# Comparing nanobody variants against a gamma-butyrobetaine hydroxylase-like domain

Target sequence: MTTKHRPTEIHLHQKSRVLELVYDNGVRHKLPCEFLRVYSPSAEVTGHGPGQEVLQLGKEDVNINAIEPVGNYAVKLVFSDGHDTGIFDWNYLYRMGEDQDALWQKYLKRLADAGHQRKVN

Starting nanobody (VHH): ELQLVESGGGLVQAGGSLTVSCAASGDVTGIIKMGWSRQAPGKERELVAEIIDGGLKIYADTVKGRFTISRDNAKNTLYLQMNSLKPEDTAMYYCAATPEKRGRQKTHWGQGTQVTVSG

Structure prediction before any mutation:
């Protein structure tokens, strides 16, 4: 898989719970830790294929405790709730940033359809 | 075995600058991540900055725009350039390096160098 966009800097904003990525094409994304957590590319979240995604609840307060490299193409994000099984490749992180609003609205709709109300701080 | 020795700490006035260094020696093979963490009295150790293999730099938001991490691979030396220092930056600064061997990662730490920012 060819990495199309490589980050050159990552800024971890632990007070606001935001991962900021700066890419080699000058694009800058600010990704909330909750957003990253509920869309983690781990089998715990994605299931075993389309339509098998597991709705993630109660992740409003998660933070990132560590960022662990995986080769030259990805990082593992170690979340404060103990989730550490998602490997976020650079292309995936870039797409999360580009599609952030749409993906977030999709998640909110899934919560509403399941009758769950997010805790808002 | 991998050894890390920090230097360059000291007392500096608020608004000033300081460079701390970390010399790596011994078994320096397989290091995939090097970085700086700091610990102030009564507080938990916190990440300041790190370089991941391939050159990606990671910074805590509290040092964004003020601190620059760099590594001289020929000398196996890690640097932290600290500008616009604030009293809140006062801490013991620790170098860390994480080799990966046979899929196992274990972080090694130096003894630290004290940075004190007054005024």
């Amino acid at each position: 898989m060819t990495t199309k966009h490589r980050p050159t800097e990552i800024h971890l904003h632990q007070k606001s719970r935001v991962l900021e990525l700066v890419y080699d094409n000058g694009v800058r994304h600010k990704l909330p830790c909750e957003f990253l957590r509920v869309y983690s590319p781990s089998a715990e979240v994605t299931g075993h294929g389309p339509g098998q995604e597991v709705l993630q609840l109660g992740k409003e307060d998660v933070n990132i405790n560590a960022i662990e490299p995986v080769g030259n193409y990805a990082v593992k994000l170690v979340f404060s709730d103990g989730h550490d099984t998602g490997i976020f490749d650079w292309n995936y992180l870039y797409r999360m940033g580009e599609d952030q609003d749409a993906l977030w609205q999709k998640y909110l709709k899934r919560l509403a359809d399941a009758g769950h109300q997010r805790k808002v701080n | 075995e991998l050894q890390l020795v920090e230097s360059g700490g000291g007392l500096v006035q608020a608004g000033g600058s300081l460079t701390v260094s970390c010399a790596a020696s011994g078994d320096v093979t397989g290091i995939i991540k090097m970085g700086w963490s700091r610990q102030a009295p009564g507080k938990e150790r916190e990440l300041v900055a790190e370089i991941i293999d391939g050159g990606l730099k990671i910074y805590a938001d509290t040092v964004k725009g003020r601190f620059t991490i760099s590594r001289d691979n020929a000398k196996n030396t890690l640097y932290l350039q600290m500008n616009s220092l604030k009293p809140e930056d006062t801490a013991m600064y620790y170098c860390a390096a994480t080799p990966e061997k046979r899929g196992r990662q274990k972080t090694h730490w130096g003894q630290g160098t004290q940075v004190t920012v007054s005024g």

The target is a gamma-butyrobetaine hydroxylase-like N-terminal domain-containing protein. The site includes its strand from T8 to H13, flanked by loop residues P7 and Q14, and another stretch of strand from I67 to P69. Target residues E20, R28, N72, V75 and the helical W90 complete the surface.

All structures and effects on binding described here are computational judgments drawn from predicted interfaces, and none is measured. Residues are numbered sequentially along each chain, without an antibody numbering scheme. Each mutation is made in the nanobody and compared with the current lead, the best design so far, beginning with the starting sequence.

## 1. V28T

Q: Binder V28 lies in CDR1. Its contacts are unknown because the starting design cannot be placed reliably on the target. What does V28T do?

A: Predicted affinity is about the same, and V28 stays. Threonine keeps the branched shape of valine while adding a hydroxyl, but the placement of the nanobody remains uncertain.

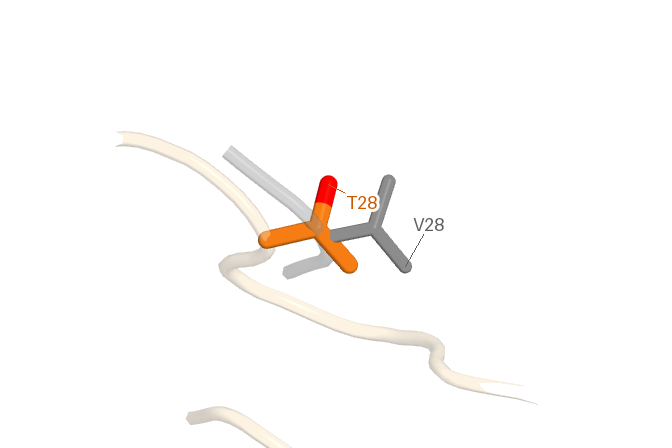
Close-up of V28T, with the old side chain gray and the new one orange; target residues, blue in other close-ups, are too distant to appear. Only one of the repeated predictions is pictured each time, with dashes for its possible hydrogen bonds; the description keeps to bonds found in a majority of the models.

## 2. Y59H

Q: Binder Y59, in CDR2, also has no assignable partners. How does Y59H, with its smaller, more polar ring, compare?

A: It underperforms in silico and is set aside. The complex is still poorly defined, so contacts cannot explain the decline.

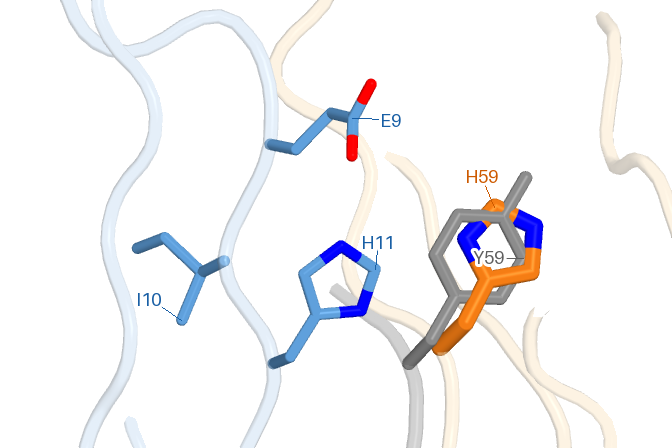
Y59H beside target E9, I10 and H11.

## 3. Y59N

Q: Y59N replaces the same CDR2 tyrosine with a short polar amide. What is the effect?

A: This mutation is expected to reduce affinity, so the current lead is unchanged. Asparagine is generally less suited to strands than tyrosine, though without a dependable model of the complex that explanation is only a guess.

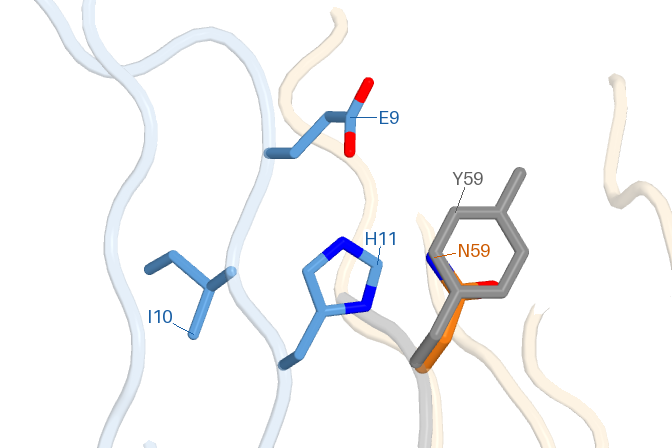
Y59N with target E9, I10 and H11.

## 4. Y59M

Q: Y59M exchanges the aromatic ring for a flexible, nonpolar side chain. How does it fare?

A: The change is computed to be roughly neutral and is not kept. Methionine seems better tolerated than histidine or asparagine, but it does not settle the nanobody on the target.

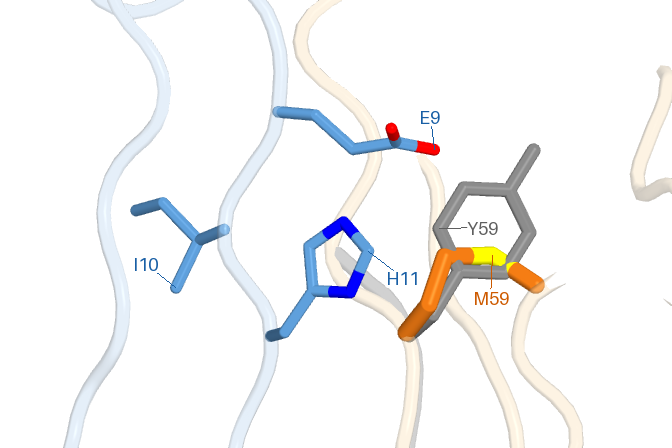
Y59M near target E9, I10 and H11.

## 5. L56S

Q: Binder L56 is a hydrophobic CDR2 residue whose contacts are undefined in the current lead. What follows from making it small and polar with L56S?

A: The variant performs about as well as the current lead in silico, and L56 remains. Neither design is placed with confidence, so the tie says little about what leucine would contribute to a formed interface.

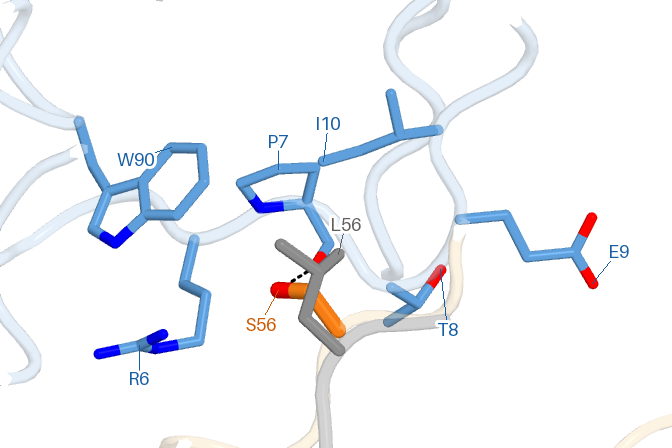
L56S among target R6, P7, T8, E9, I10 and W90.

## 6. Y59A

Q: Y59A trims the CDR2 tyrosine, still without known partners, to a methyl group. Does the prediction move?

A: Expected affinity hardly changes, and Y59 is retained. The binding geometry is again unresolved. Since alanine and methionine are tolerated while histidine and asparagine are not, polarity may matter more than size in this background.

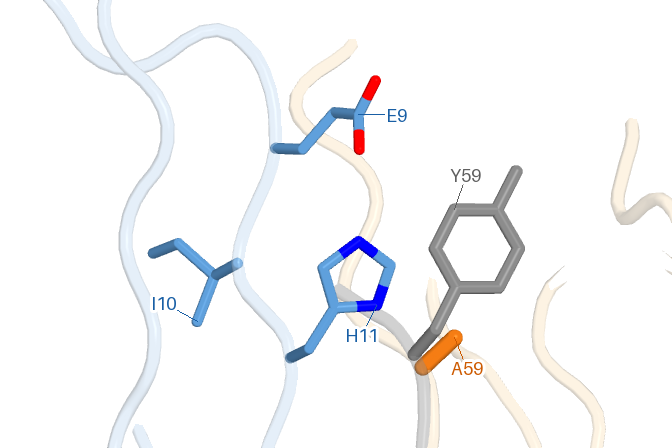
Y59A alongside target E9, I10 and H11.

## 7. Q105R

Q: Binder Q105 sits in CDR3, with no contacts that can be trusted. What happens when Q105R replaces its neutral amide with a longer, positively charged side chain?

A: The variant outperforms the current lead in silico by a wide margin and takes its place. The nanobody now has a well-defined position, in which R105 forms a salt bridge with target E68 and a hydrogen bond to the backbone of target P69. Arginine's guanidinium group offers both charge and hydrogen-bond donors, which probably lets it anchor CDR3 where glutamine cannot.

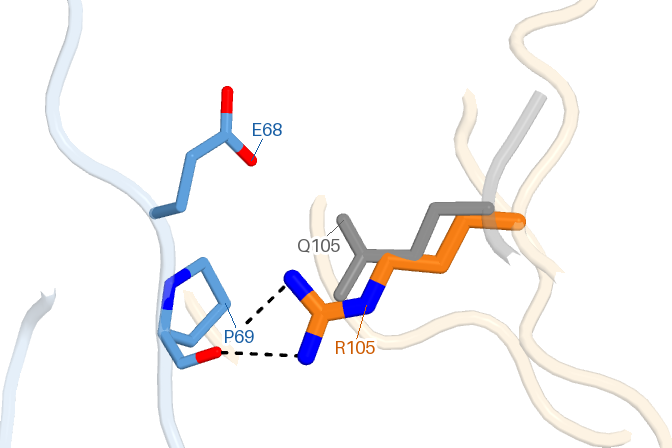
Q105R with target E68 and P69.

## 8. I58L

Q: In the current lead, which now carries R105, binder I58 in CDR2 rests against target I10 and I67. What does the switch to its isomer, I58L, do?

A: It is computed to be strongly unfavorable and is dropped. The model can no longer place the nanobody reliably. Leucine matches isoleucine in size but branches farther from the backbone, suggesting that this hydrophobic patch is sensitive to shape.

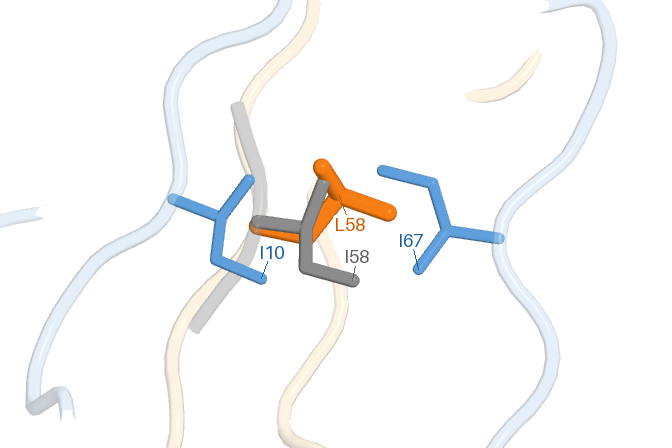
I58L beside target I10 and I67.

## 9. I58Y

Q: I58Y puts a large aromatic side chain where isoleucine meets target I10 and I67. How does it compare?

A: I58Y is expected to reduce affinity sharply, so I58 stays. The defined binding geometry is lost. Tyrosine may be too bulky and, like leucine, it lacks the branch at the beta carbon that isoleucine provides.

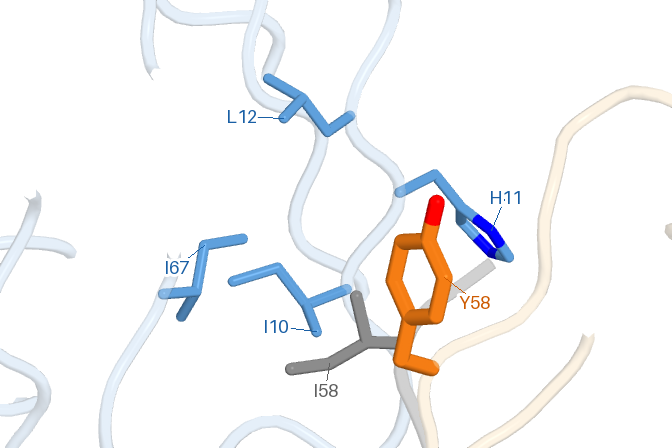
I58Y with target I10, H11, L12 and I67.

## 10. K57D

Q: The backbone of binder K57, in CDR2, hydrogen-bonds to the backbone of target T8 and I10. What is the effect of reversing its charge with K57D?

A: The variant underperforms badly in silico and is discarded. No dependable interface remains. Backbone bonds can still depend on the side chain: aspartate is a poor strand former, and its charge may be repelled by nearby target E9. Either effect could disturb the pairing.

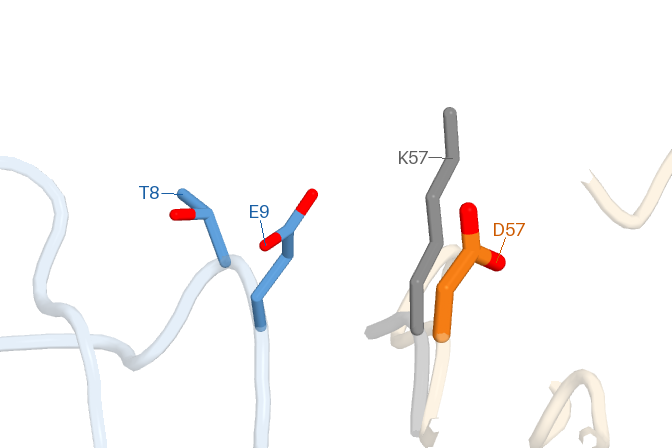
K57D near target T8 and E9.

## 11. K33V

Q: Binder K33, in CDR1, makes a salt bridge with target E68. How does K33V, with a short hydrophobic side chain, fare?

A: Predicted affinity falls steeply, and K33 is kept. The placement of the nanobody becomes uncertain. Valine has neither the reach nor the charged amino group of lysine, so it probably cannot engage the polar groups around target E68.

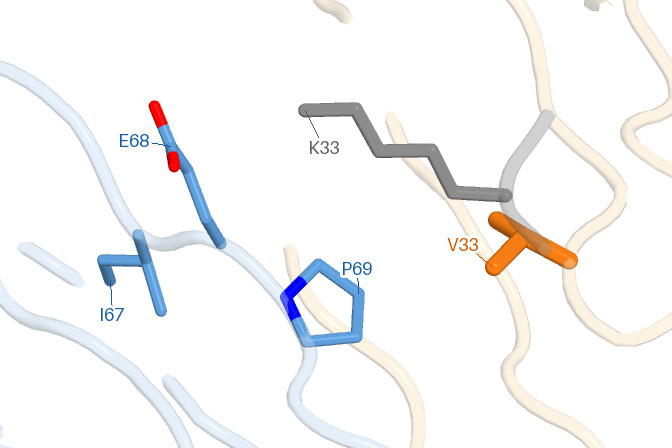
K33V beside target I67, E68 and P69.

## 12. I58V

Q: I58V shortens the CDR2 isoleucine that contacts target I10 and I67 by one carbon. What is the outcome?

A: This mutation is expected to enhance affinity and joins R105 in the current lead. V58 lies against target I10, L12 and I67. Elsewhere, binder K33 gains a hydrogen bond to the backbone of target I67, and binder I52 comes into contact with the same residue. Valine keeps the beta branch that leucine and tyrosine lack, and its smaller size may let the surfaces fit more closely.

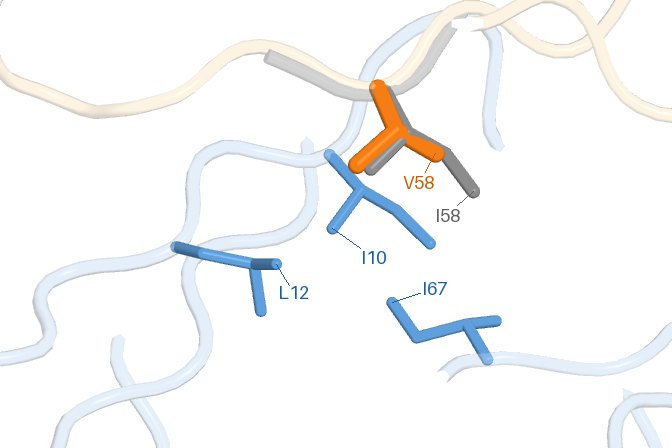
I58V with target I10, L12 and I67.

## 13. I52L

Q: Binder I52, in CDR2, now touches target I67 and P69. What does moving its branch point with I52L do?

A: The change is computed to be favorable, and L52 is carried forward with V58 and R105. Leucine stays against target P69 but no longer contacts I67, so the contacts alone do not explain the gain. Its shape may simply sit more comfortably on the proline ring. The same exchange is strongly unfavorable in silico at binder position 58, a reminder that a conservative mutation depends on its surroundings.

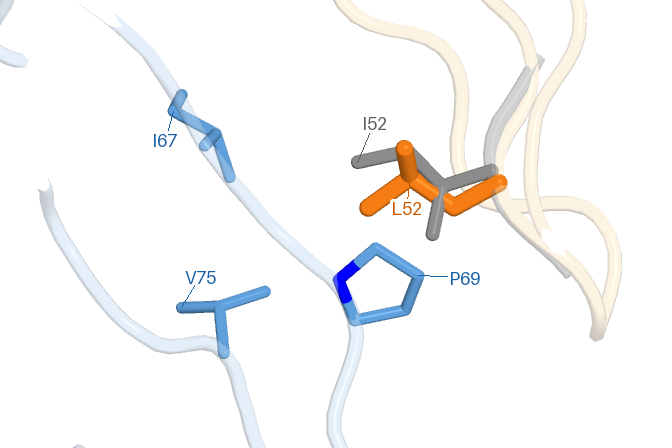
I52L near target I67, P69 and V75.

## 14. G55D

Q: Binder G55, in CDR2, only grazes target T8. What happens when G55D adds an acidic side chain?

A: The variant is about level with the current lead in silico and is not adopted. D55 makes similarly marginal contact with target T8, which may explain the tolerance. Binder K33 loses its hydrogen bond to target I67, and binder V58 loses its contact with that residue, without an evident net cost.

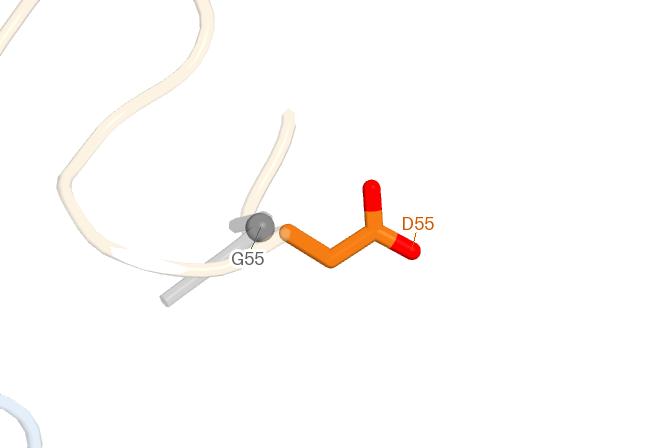
Close-up of G55D, with no target residue near enough to be drawn.

## 15. K33R

Q: In the current lead, binder K33 hydrogen-bonds to the backbone of target I67. How does K33R, which keeps the positive charge on a larger group, compare?

A: K33R is expected to reduce affinity, so lysine stays. R33 keeps the hydrogen bond and forms a salt bridge with target E68, but binder V58 loses contact with target I67. That loss also occurs with the neutral G55D, so it is unlikely to be the whole cause. Taken with K33V, the result suggests that this position suits a slender positive side chain, and that an added salt bridge need not improve the overall fit.

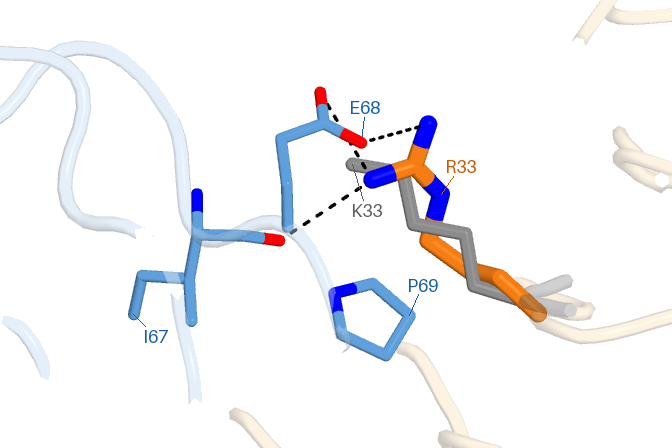
K33R with target I67, E68 and P69.

## 16. Y59R

Q: The ring of binder Y59 now lies against target E9 and H11, while its backbone hydrogen-bonds to that of target I10 and L12. What does the flexible, positively charged side chain of Y59R do?

A: The mutation is computed to be unfavorable and is left out. R59 preserves the backbone bonds but gives up the packing against target E9 and H11, and binder K57 loses its backbone bond to target T8. Tyrosine may help steady the paired strands. Histidine and asparagine, also polar, likewise underperform in silico. Methionine and alanine are neutral, though only in a background with no defined interface, so a strict need for the ring is not established.

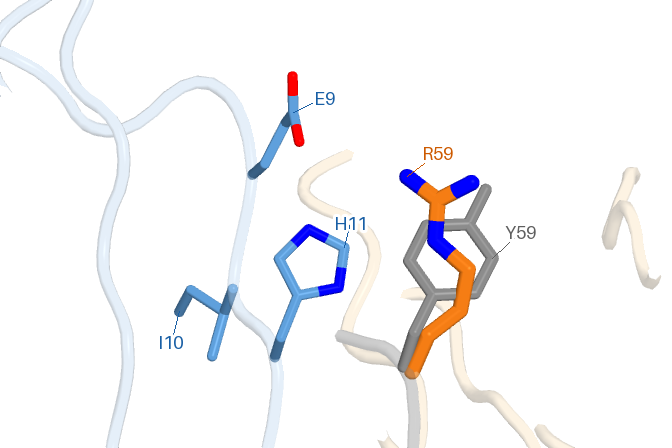
Y59R beside target E9, I10 and H11.

## The resulting design and what the target favors

The best design in the series combines Q105R, I58V and I52L. It far outperforms the starting nanobody in silico, and its interface is predicted with confidence.

Final sequence: ELQLVESGGGLVQAGGSLTVSCAASGDVTGIIKMGWSRQAPGKERELVAEILDGGLKVYADTVKGRFTISRDNAKNTLYLQMNSLKPEDTAMYYCAATPEKRGRRKTHWGQGTQVTVSG

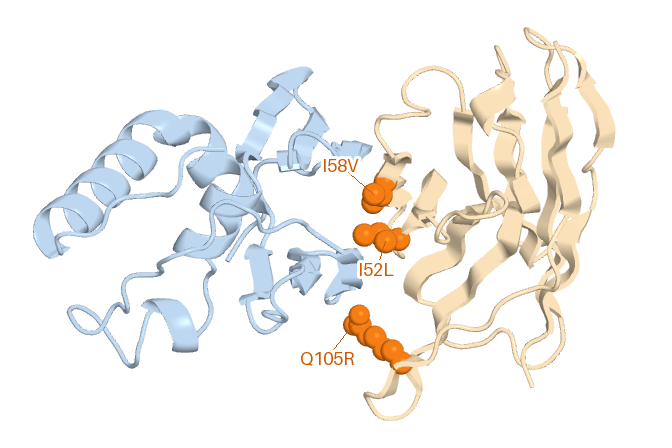
The whole final complex, with the target pale blue, the binder pale orange and the side chains that differ from the start shown as orange spheres.

The predictions favor a binder that pairs its backbone with the target strand from T8 to L12. Binder K57, Y59 and the framework residue D61 supply those hydrogen bonds. Along this segment, the preferred side chains are a small, beta-branched hydrophobe at 58, where valine meets target I10, L12 and I67, with lysine retained at 57 and tyrosine at 59.

Around target I67, E68 and P69, the predictions favor positive side chains that can also donate hydrogen bonds to the backbone. Arginine at binder position 105 gives the largest computed gain, while position 33 does best with lysine. Leucine at 52 provides hydrophobic contact with target P69, as does binder I32.

Other modelled contacts are of less certain value. Binder L56 nestles against target P7 through I10 and W90, but it is varied only where no interface is defined. Binder K64, a framework residue that is never varied, touches target H11 and forms a salt bridge with E20, while lying close to the like charge of target R28.

The predictions argue against leucine or tyrosine at binder position 58, aspartate at 57, valine or arginine at 33, and histidine, asparagine or arginine at 59.